Design review of a minibinder for 8-oxo-dGTP diphosphatase

The target was 8-oxo-dGTP diphosphatase from Bacillota.

Target sequence: MKTVEVVAAIIKKGNTFLCMQRGESPLSYISKKYEFPGGKVEPGEALHKALERELQEEMDVKITVLENQYFMSVNHTYPDFRILMHGYLLEVETFQFKLREHLHYVWQERESLLDLDWAPADVPLVMKLKEGA

Starting binder sequence: GKEYKASKEERKLIKKLVREARKEVPDLFDADDILIKAFPTKKGVFYVVSSASGKNGYKLYILKEGDTAHLVVVDSNNIVVLDKKVKLNQ

Structure prediction before any mutation:
């Protein structure tokens, strides 16, 4: 079983978080589920740099990610692969981005984060965020 | 929703779930050393369980929906070390 290493941006604006809905996927366990934006780490790439690159590529966002913004790592086993996801918490006052690949987005209040239909690997990140409500 | 104080019945359930989690994570805090925060959700209740003494840095998150509970244990380095679902009434 292959393992994919990914980084994810938890983008916080006030008491809200940017949550993005995936489009249709043949992988039923992630199809149309909510997730945090991010992507795969490339060979030899530092995690915080991978997140900077992914935000630029995926959302047209130029933002510096610091190592100390690390939030949580999740090791999750999907039916077809394992995912090792590293979440970074990025607090912003404004955040303008382009919606390229995702079907929909919402700025969700902390208190209702667990009400969204999350991809399974993202759930532990959401649980920790909800703790601060 | 807003945090509330867990009932005696909720605390009894959570102690049982802590003991269940300890089977796989022996270093988790003891069931008699717990502090519980409880939050209603659209489909159930979310619990945050930590060490009441403060001497254990683990967290146990529990999302209860109907007859299932999703258990997530996080160590002091913010790494998930348990992620499982259990049935409650078996």
């Amino acid at each position: 079983m292959k393992t994919v290493e990914v980084v994810a941006a938890i983008i916080k604006k006030g008491n809200t978080f940017l949550c993005m809905q995936r489009g249709e996927s043949p992988l039923s366990y992630i199809s149309k589920k909510y997730e945090f934006p991010g992507g795969k780490v490339e060979p030899g790439e530092a995690l915080h740099k991978a997140l900077e690159r992914e935000l630029q590529e995926e959302m047209d966002v130029k933002i510096t990610v610091l190592e100390n913004q690390y939030f949580m790592s999740v090791n999750h086993t999907y039916p077809d692969f394992r995912i090792l996801m590293h979440g970074y918490l990025l607090e912003v006052e404004t955040f303008q981005f382009k919606l390229r690949e995702h079907l929909h987005y919402v700025w969700q209040e902390r208190e209702s984060l667990l009400d969204l239909d999350w991809a399974p690997a993202d759930v532990p990140l959401v649980m920790k965020l909800k703790e601060g409500a | 929703g807003k945090e509330y104080k867990a009932s005696k019945e909720e605390r009894k359930l959570i102690k049982k779930l802590v003991r269940e989690a300890r089977k796989e994570v022996p270093d988790l805090f003891d069931a008699d050393d717990i502090l519980i925060k409880a939050f209603p959700t659209k489909k159930g209740v979310f619990y945050v369980v930590s060490s009441a003494s403060g001497k254990n840095g683990y967290k146990l998150y529990i999302l209860k929906e109907g007859d299932t509970a999703h258990l997530v244990v996080v160590d002091s380095n913010n790494i998930v070390v348990l992620d499982k679902k259990v049935k409650l009434n078996q």

All structures and changes in binding described here were predicted by computation, and none was measured.

Round 1. D83→H was predicted to bind more weakly than the starting design, which remained the template, the best design so far. On the binder's fifth strand, D83 had only grazed target H76 and P124. Histidine lay against both and hydrogen-bonded to H76, but binder T41 lost its contact with target L114. That loss may have offset the local gains, though the contacts did not clearly explain the result.

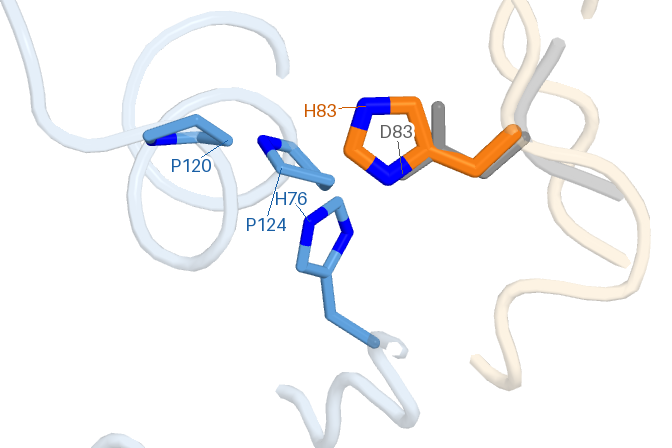
D83→H near target H76, P120 and P124, with the old side chain in gray, the new one in orange and target residues in blue. In every panel, a dashed line is a polar contact in that particular model; the text counts only contacts that most of the models share.

Round 2. K42→V left predicted binding essentially unchanged and was not kept. Like lysine, valine in this binder loop rested against target D115 and held a backbone hydrogen bond to it, an interaction that apparently did not need a positive side chain. Binder T41 again parted from target L114, so that loss alone was probably not decisive in the previous round.

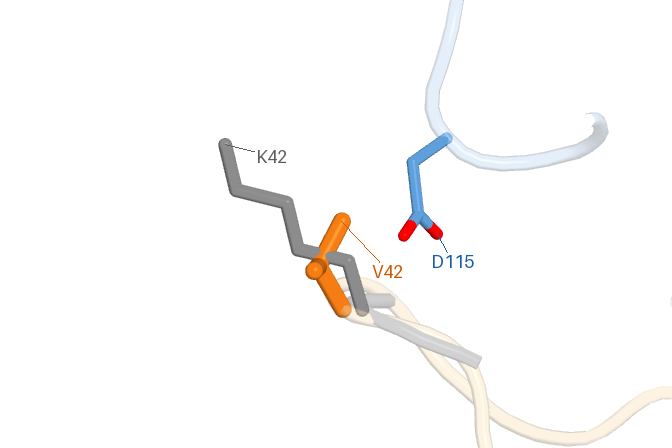
K42→V beside target D115.

Round 3. K59→E was predicted to diminish binding, and the template stood. K59, on the binder's third strand, had formed a salt bridge with target E131. Glutamate put a negative charge beside that same carboxylate, and binder Y61 also lost its hydrogen bond to E131. Replacing attraction with repulsion was the likely cause.

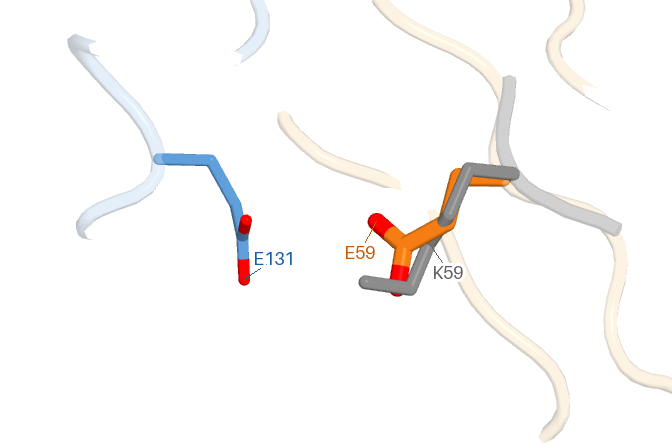
K59→E beside target E131.

Round 4. With V48→E + N78→Y + I79→W, the design was predicted to bind much more weakly and was dropped. In the template, V48 sat against target E131, N78 hydrogen-bonded to target K128 and the backbone of S73, and I79 skimmed target Y70 and S73. The variant could not be placed reliably, leaving its contacts unknown. An acid near E131 or the bulky rings in the loop could have been responsible.

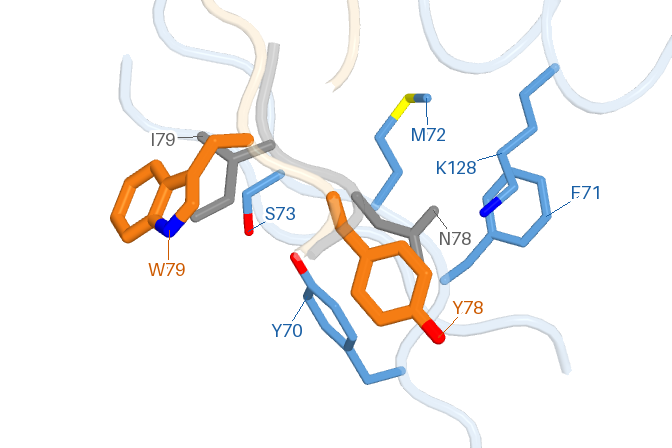
N78→Y + I79→W laid onto the template's pose, with target Y70, F71, M72, S73 and K128.

Round 5. E10→D + E20→I + F39→W was predicted to boost binding, and this variant became the template. Binder positions 10 and 20, in the first helix, had no lasting contact with the target before or after. On the first strand, F39 had leaned on target K130, and the larger tryptophan reached E131 as well, while binder G1 gave up its backbone hydrogen bond to K130. The broader ring offered a plausible explanation, but none of these edits was tested alone.

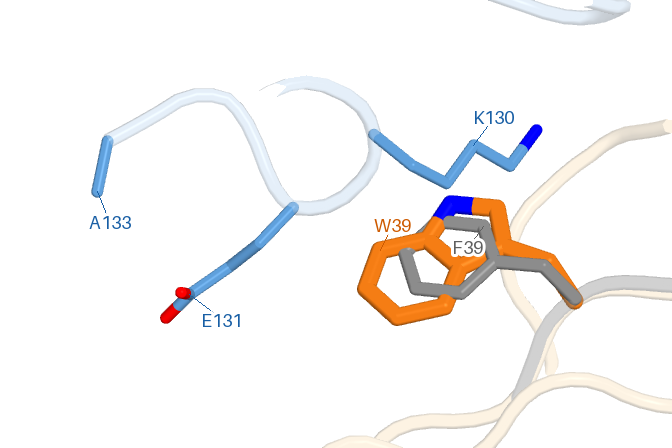
F39→W with target K130, E131 and A133.

Round 6. V48→Y + Y61→H + V74→M was predicted to diminish binding sharply, so the template was retained. Binder Y61 had lain across target M127, K128 and E131 and hydrogen-bonded to E131, while binder V48 met target E131 and binder V74 met target M72. No dependable arrangement of the new complex emerged. Crowding at position 48 and a shorter ring at 61 were possible causes, inseparable here from any effect of the methionine.

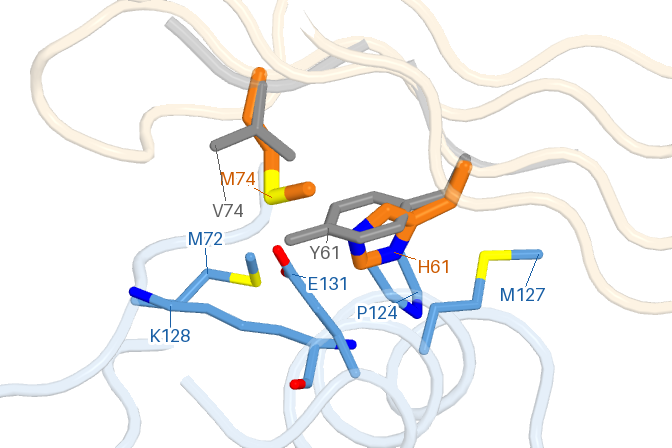
Y61→H + V74→M superimposed on the template's pose, with target M72, P124, M127, K128 and E131.

Round 7. The K59→I + Y61→R + V72→S variant was predicted to bind far more weakly and was set aside. Its position on the target was uncertain, so only the old contacts could be read. The edits removed the lysine paired with target E131, the ring covering target M127 and K128, and the valine resting on target P124 and M127. Losing charge pairing and nonpolar cover together probably left little to hold this target helix.

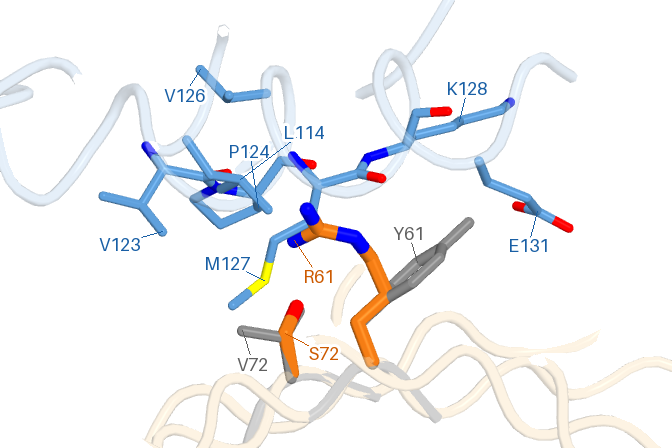
Y61→R + V72→S laid onto the template's pose, near target residues including P124, M127, K128 and E131.

Round 8. H70→L was predicted to bind more tightly and was carried into the template. On the binder's fourth strand, histidine had contacted target V123 and M127, whereas leucine contacted only M127. Both target side chains are nonpolar, so a hydrocarbon probably suited the patch better than a polar ring did. The chemistry of the contact seemed to matter more than its spread.

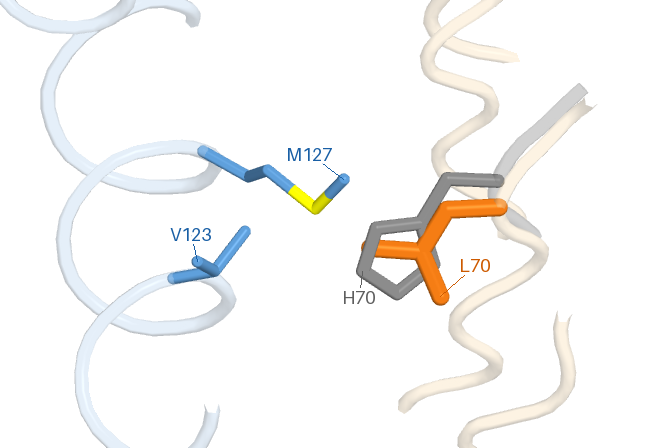
H70→L with target V123 and M127.

Round 9. R22→K + D83→N + K87→S diminished predicted binding and was not adopted. Binder positions 22 and 87 made no persistent target contact in either form. In the current template D83 hydrogen-bonded to target H76, and asparagine did the same. Elsewhere, binder N78 lost a backbone hydrogen bond to target Y70, which may have contributed, but the decline could not be traced to a particular edit.

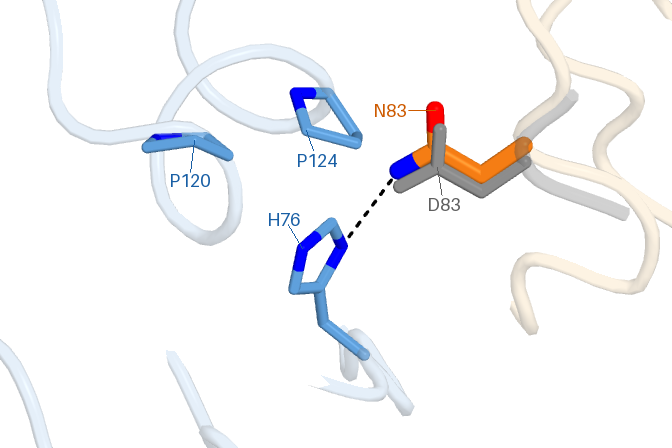
D83→N with target H76, P120 and P124.

Round 10. V48→I + Y58→R + L63→W was predicted to diminish binding greatly, leaving the template as it was. Isoleucine kept valine's contact with target E131, and binder position 58 had no stable partner on the target either way. L63 had only brushed target M127, while tryptophan pressed against L114, V123 and M127. These added contacts did not account for the outcome. Excess bulk at 48 or 63, or an effect of arginine on the binder's own fold, remained possible.

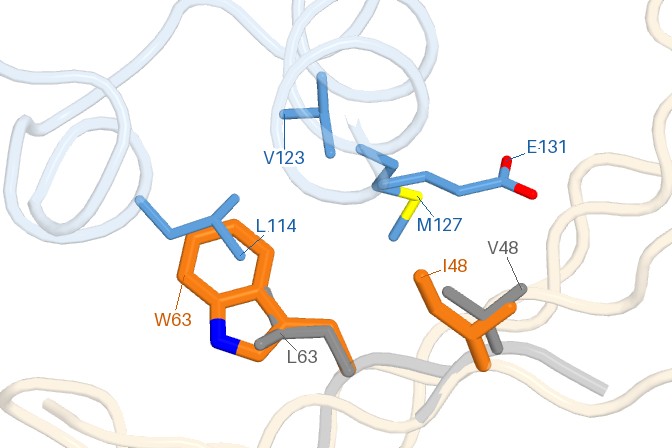
V48→I + L63→W with target L114, V123, M127 and E131.

Round 11. After K42→Y + F46→T + Y61→F, the design was predicted to bind much more weakly, and the edits were discarded. Binder K42 had engaged target D115, F46 had nestled among target L114, M127 and K130, and Y61 had hydrogen-bonded to target E131. The variant had no trustworthy placement. Threonine would fill less of the largely nonpolar site at 46, and phenylalanine lacks the hydroxyl of Y61, so either could have contributed, as could the loop edit.

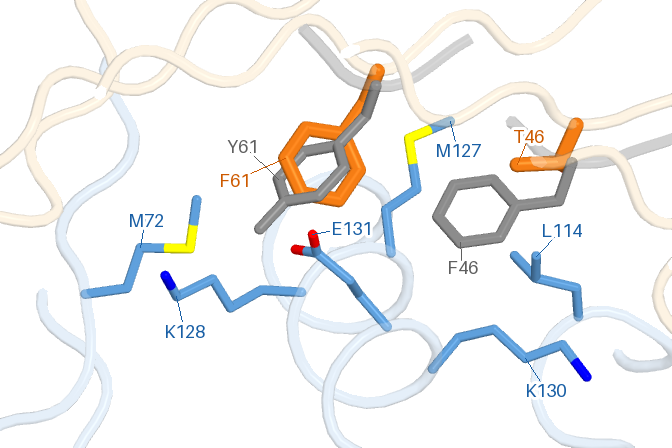
F46→T + Y61→F with target M72, L114, M127, K128, K130 and E131.

Round 12. L70→N was predicted to diminish binding severely, and leucine stayed. Where L70 had rested on target M127, asparagine made only glancing contact with V123 and M127. The two side chains are similar in size, which pointed to polarity as the problem. Together with the earlier gain over histidine, this suggested that the patch offered a polar group little in return for shedding its water.

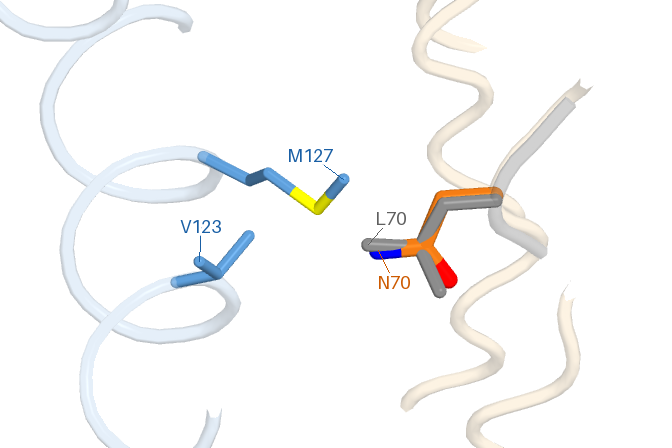
L70→N with target V123 and M127.

Round 13. V48→A boosted predicted binding and entered the template. Alanine, on the binder's second strand, still touched target E131, and binder V80 gained a contact with target M72. The smaller side chain may have let the binder's sheet settle closer to the target. That reading agreed with the poor outcomes of variants carrying glutamate, tyrosine or isoleucine here, although each of those included other edits.

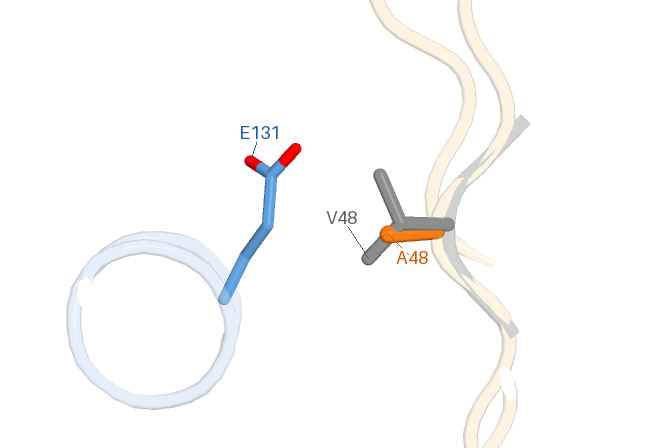
V48→A beside target E131.

Round 14. D10→E + L17→I + F46→L made no appreciable difference to predicted binding, and the template held. Binder helix positions 10 and 17 remained without steady target contacts. Leucine at 46 met target L114, M127 and K130 just as phenylalanine had, although binder K42 lost its backbone hydrogen bond to target D115. In this combination, a sizeable nonpolar side chain appeared sufficient without an aromatic ring.

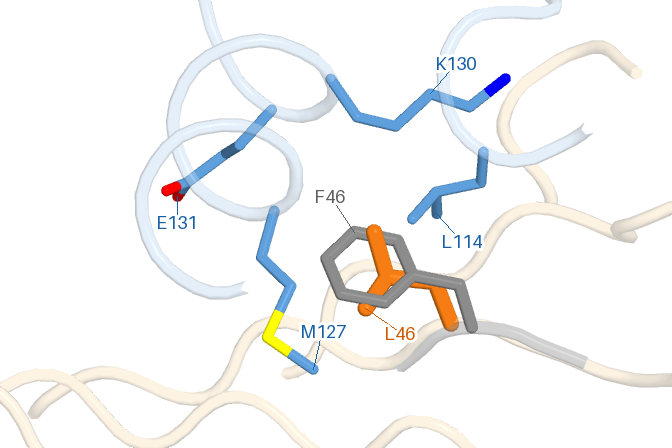
F46→L with target L114, M127, K130 and E131.

Round 15. D27→E was predicted to bind about as tightly as the template and was not carried forward. Neither acid in this binder loop made a sustained contact with the target. Lengthening such a side chain while keeping its charge would be expected to matter little.

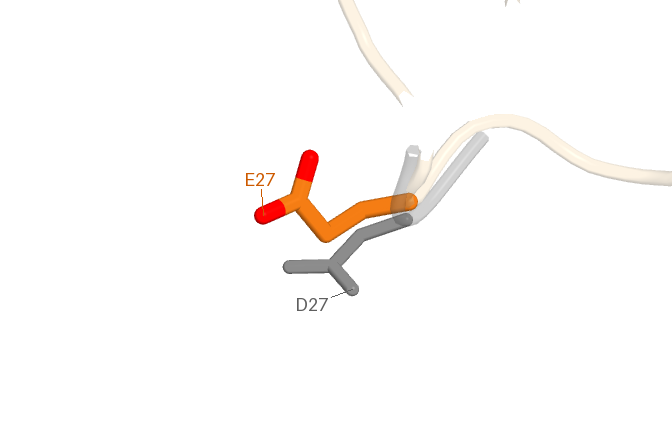
D27→E, with no target residue near enough to be drawn.

Round 16. K42→H + V74→I + D83→K was predicted to bind more weakly and was passed over. Histidine preserved the contacts with target D115, and isoleucine the contact with target M72. Lysine kept the hydrogen bond to target H76, lay along that residue and also bonded to the backbone of target P120. Meanwhile, target M72 lost its contact with binder V80 and gained one with binder N78. That rearrangement may have been costly, but no single edit could be blamed.

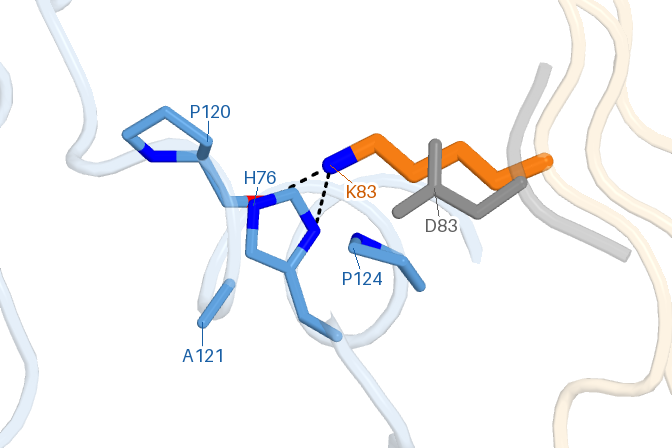
D83→K with target H76, P120, A121 and P124.

Round 17. With D83→Q, predicted binding stayed about level, and aspartate remained in the template. Glutamine retained the hydrogen bond to target H76, added one to the backbone of P120 and leaned on P124. A negative charge therefore seemed unnecessary at binder position 83. As in the histidine and lysine variants, extra contacts here came with no predicted gain.

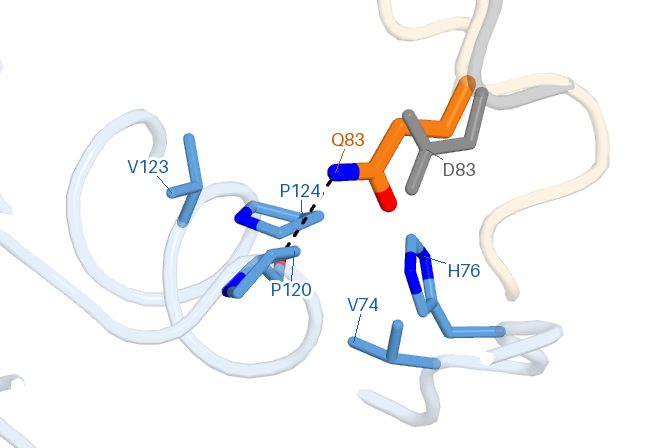
D83→Q with target V74, H76, P120, V123 and P124.

Round 18. N78→D was predicted to leave binding much the same, so it was not kept. Aspartate maintained the binder loop's backbone hydrogen bonds with target Y70 and S73, and turned the hydrogen bond to target K128 into a salt bridge. The added attraction may have been balanced by the cost of drawing a charged group partly out of water.

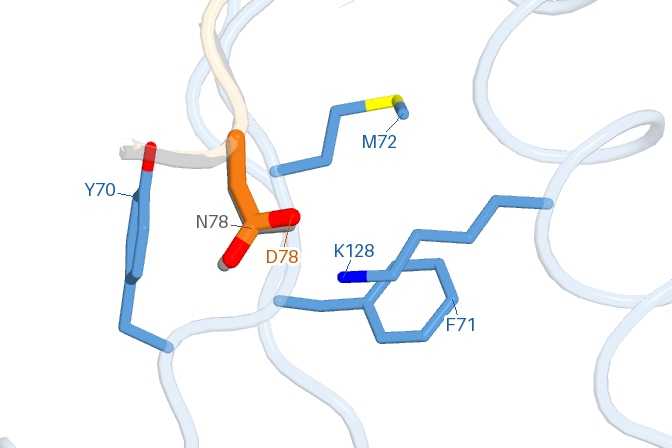
N78→D with target Y70, F71, M72 and K128.

The best design overall was the template from round 13, which carried E10→D + E20→I + F39→W + V48→A + H70→L. It was predicted to bind far more tightly than the starting design, and its interface was modelled with confidence.

Final binder sequence: GKEYKASKEDRKLIKKLVRIARKEVPDLFDADDILIKAWPTKKGVFYAVSSASGKNGYKLYILKEGDTALLVVVDSNNIVVLDKKVKLNQ

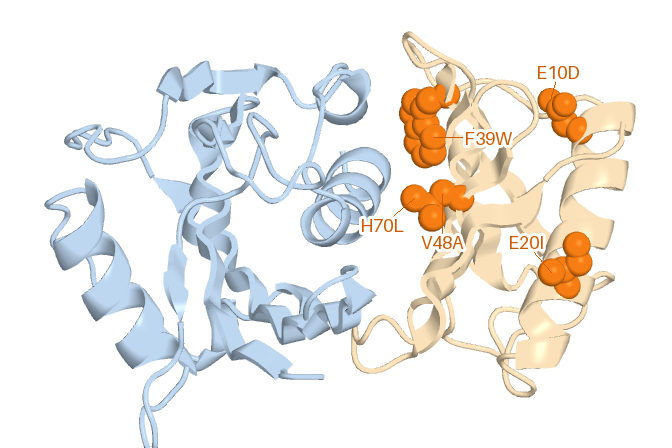
The whole final complex, with the target in pale blue, the binder in pale orange and the side chains that differ from the start as orange spheres.

The predictions favored a binder sheet that covered the target's helical surface around P124, M127 and E131 with mostly nonpolar side chains. On the binder, that meant leucine at 70 and valine at 72 against target M127, and phenylalanine or perhaps leucine at 46 among target L114, M127 and K130. Around target E131, they favored a positive partner at binder position 59 and a small alanine at 48. Binder Y61 supplied a ring and a hydrogen bond there, and W39 a broad surface over target K130 and E131, though neither position was edited alone.

Alongside that patch, binder residues 78 and 80 paired backbone to backbone with target S73, while binder V74 and V80 covered target M72. The edges were more permissive in the predictions, accepting lysine or valine at binder position 42, asparagine or aspartate at 78, and aspartate or glutamine at 83.

The predictions argued most directly against an acid at binder position 59, a polar side chain at 70 and histidine at 83. Combined edits also cast doubt on larger residues at 48 or 63, small polar ones at 46 or 72, bulky rings at 78 and 79, and replacing Y61. Overall, they favored matching the target's polarity, charge and available space over simply adding contacts.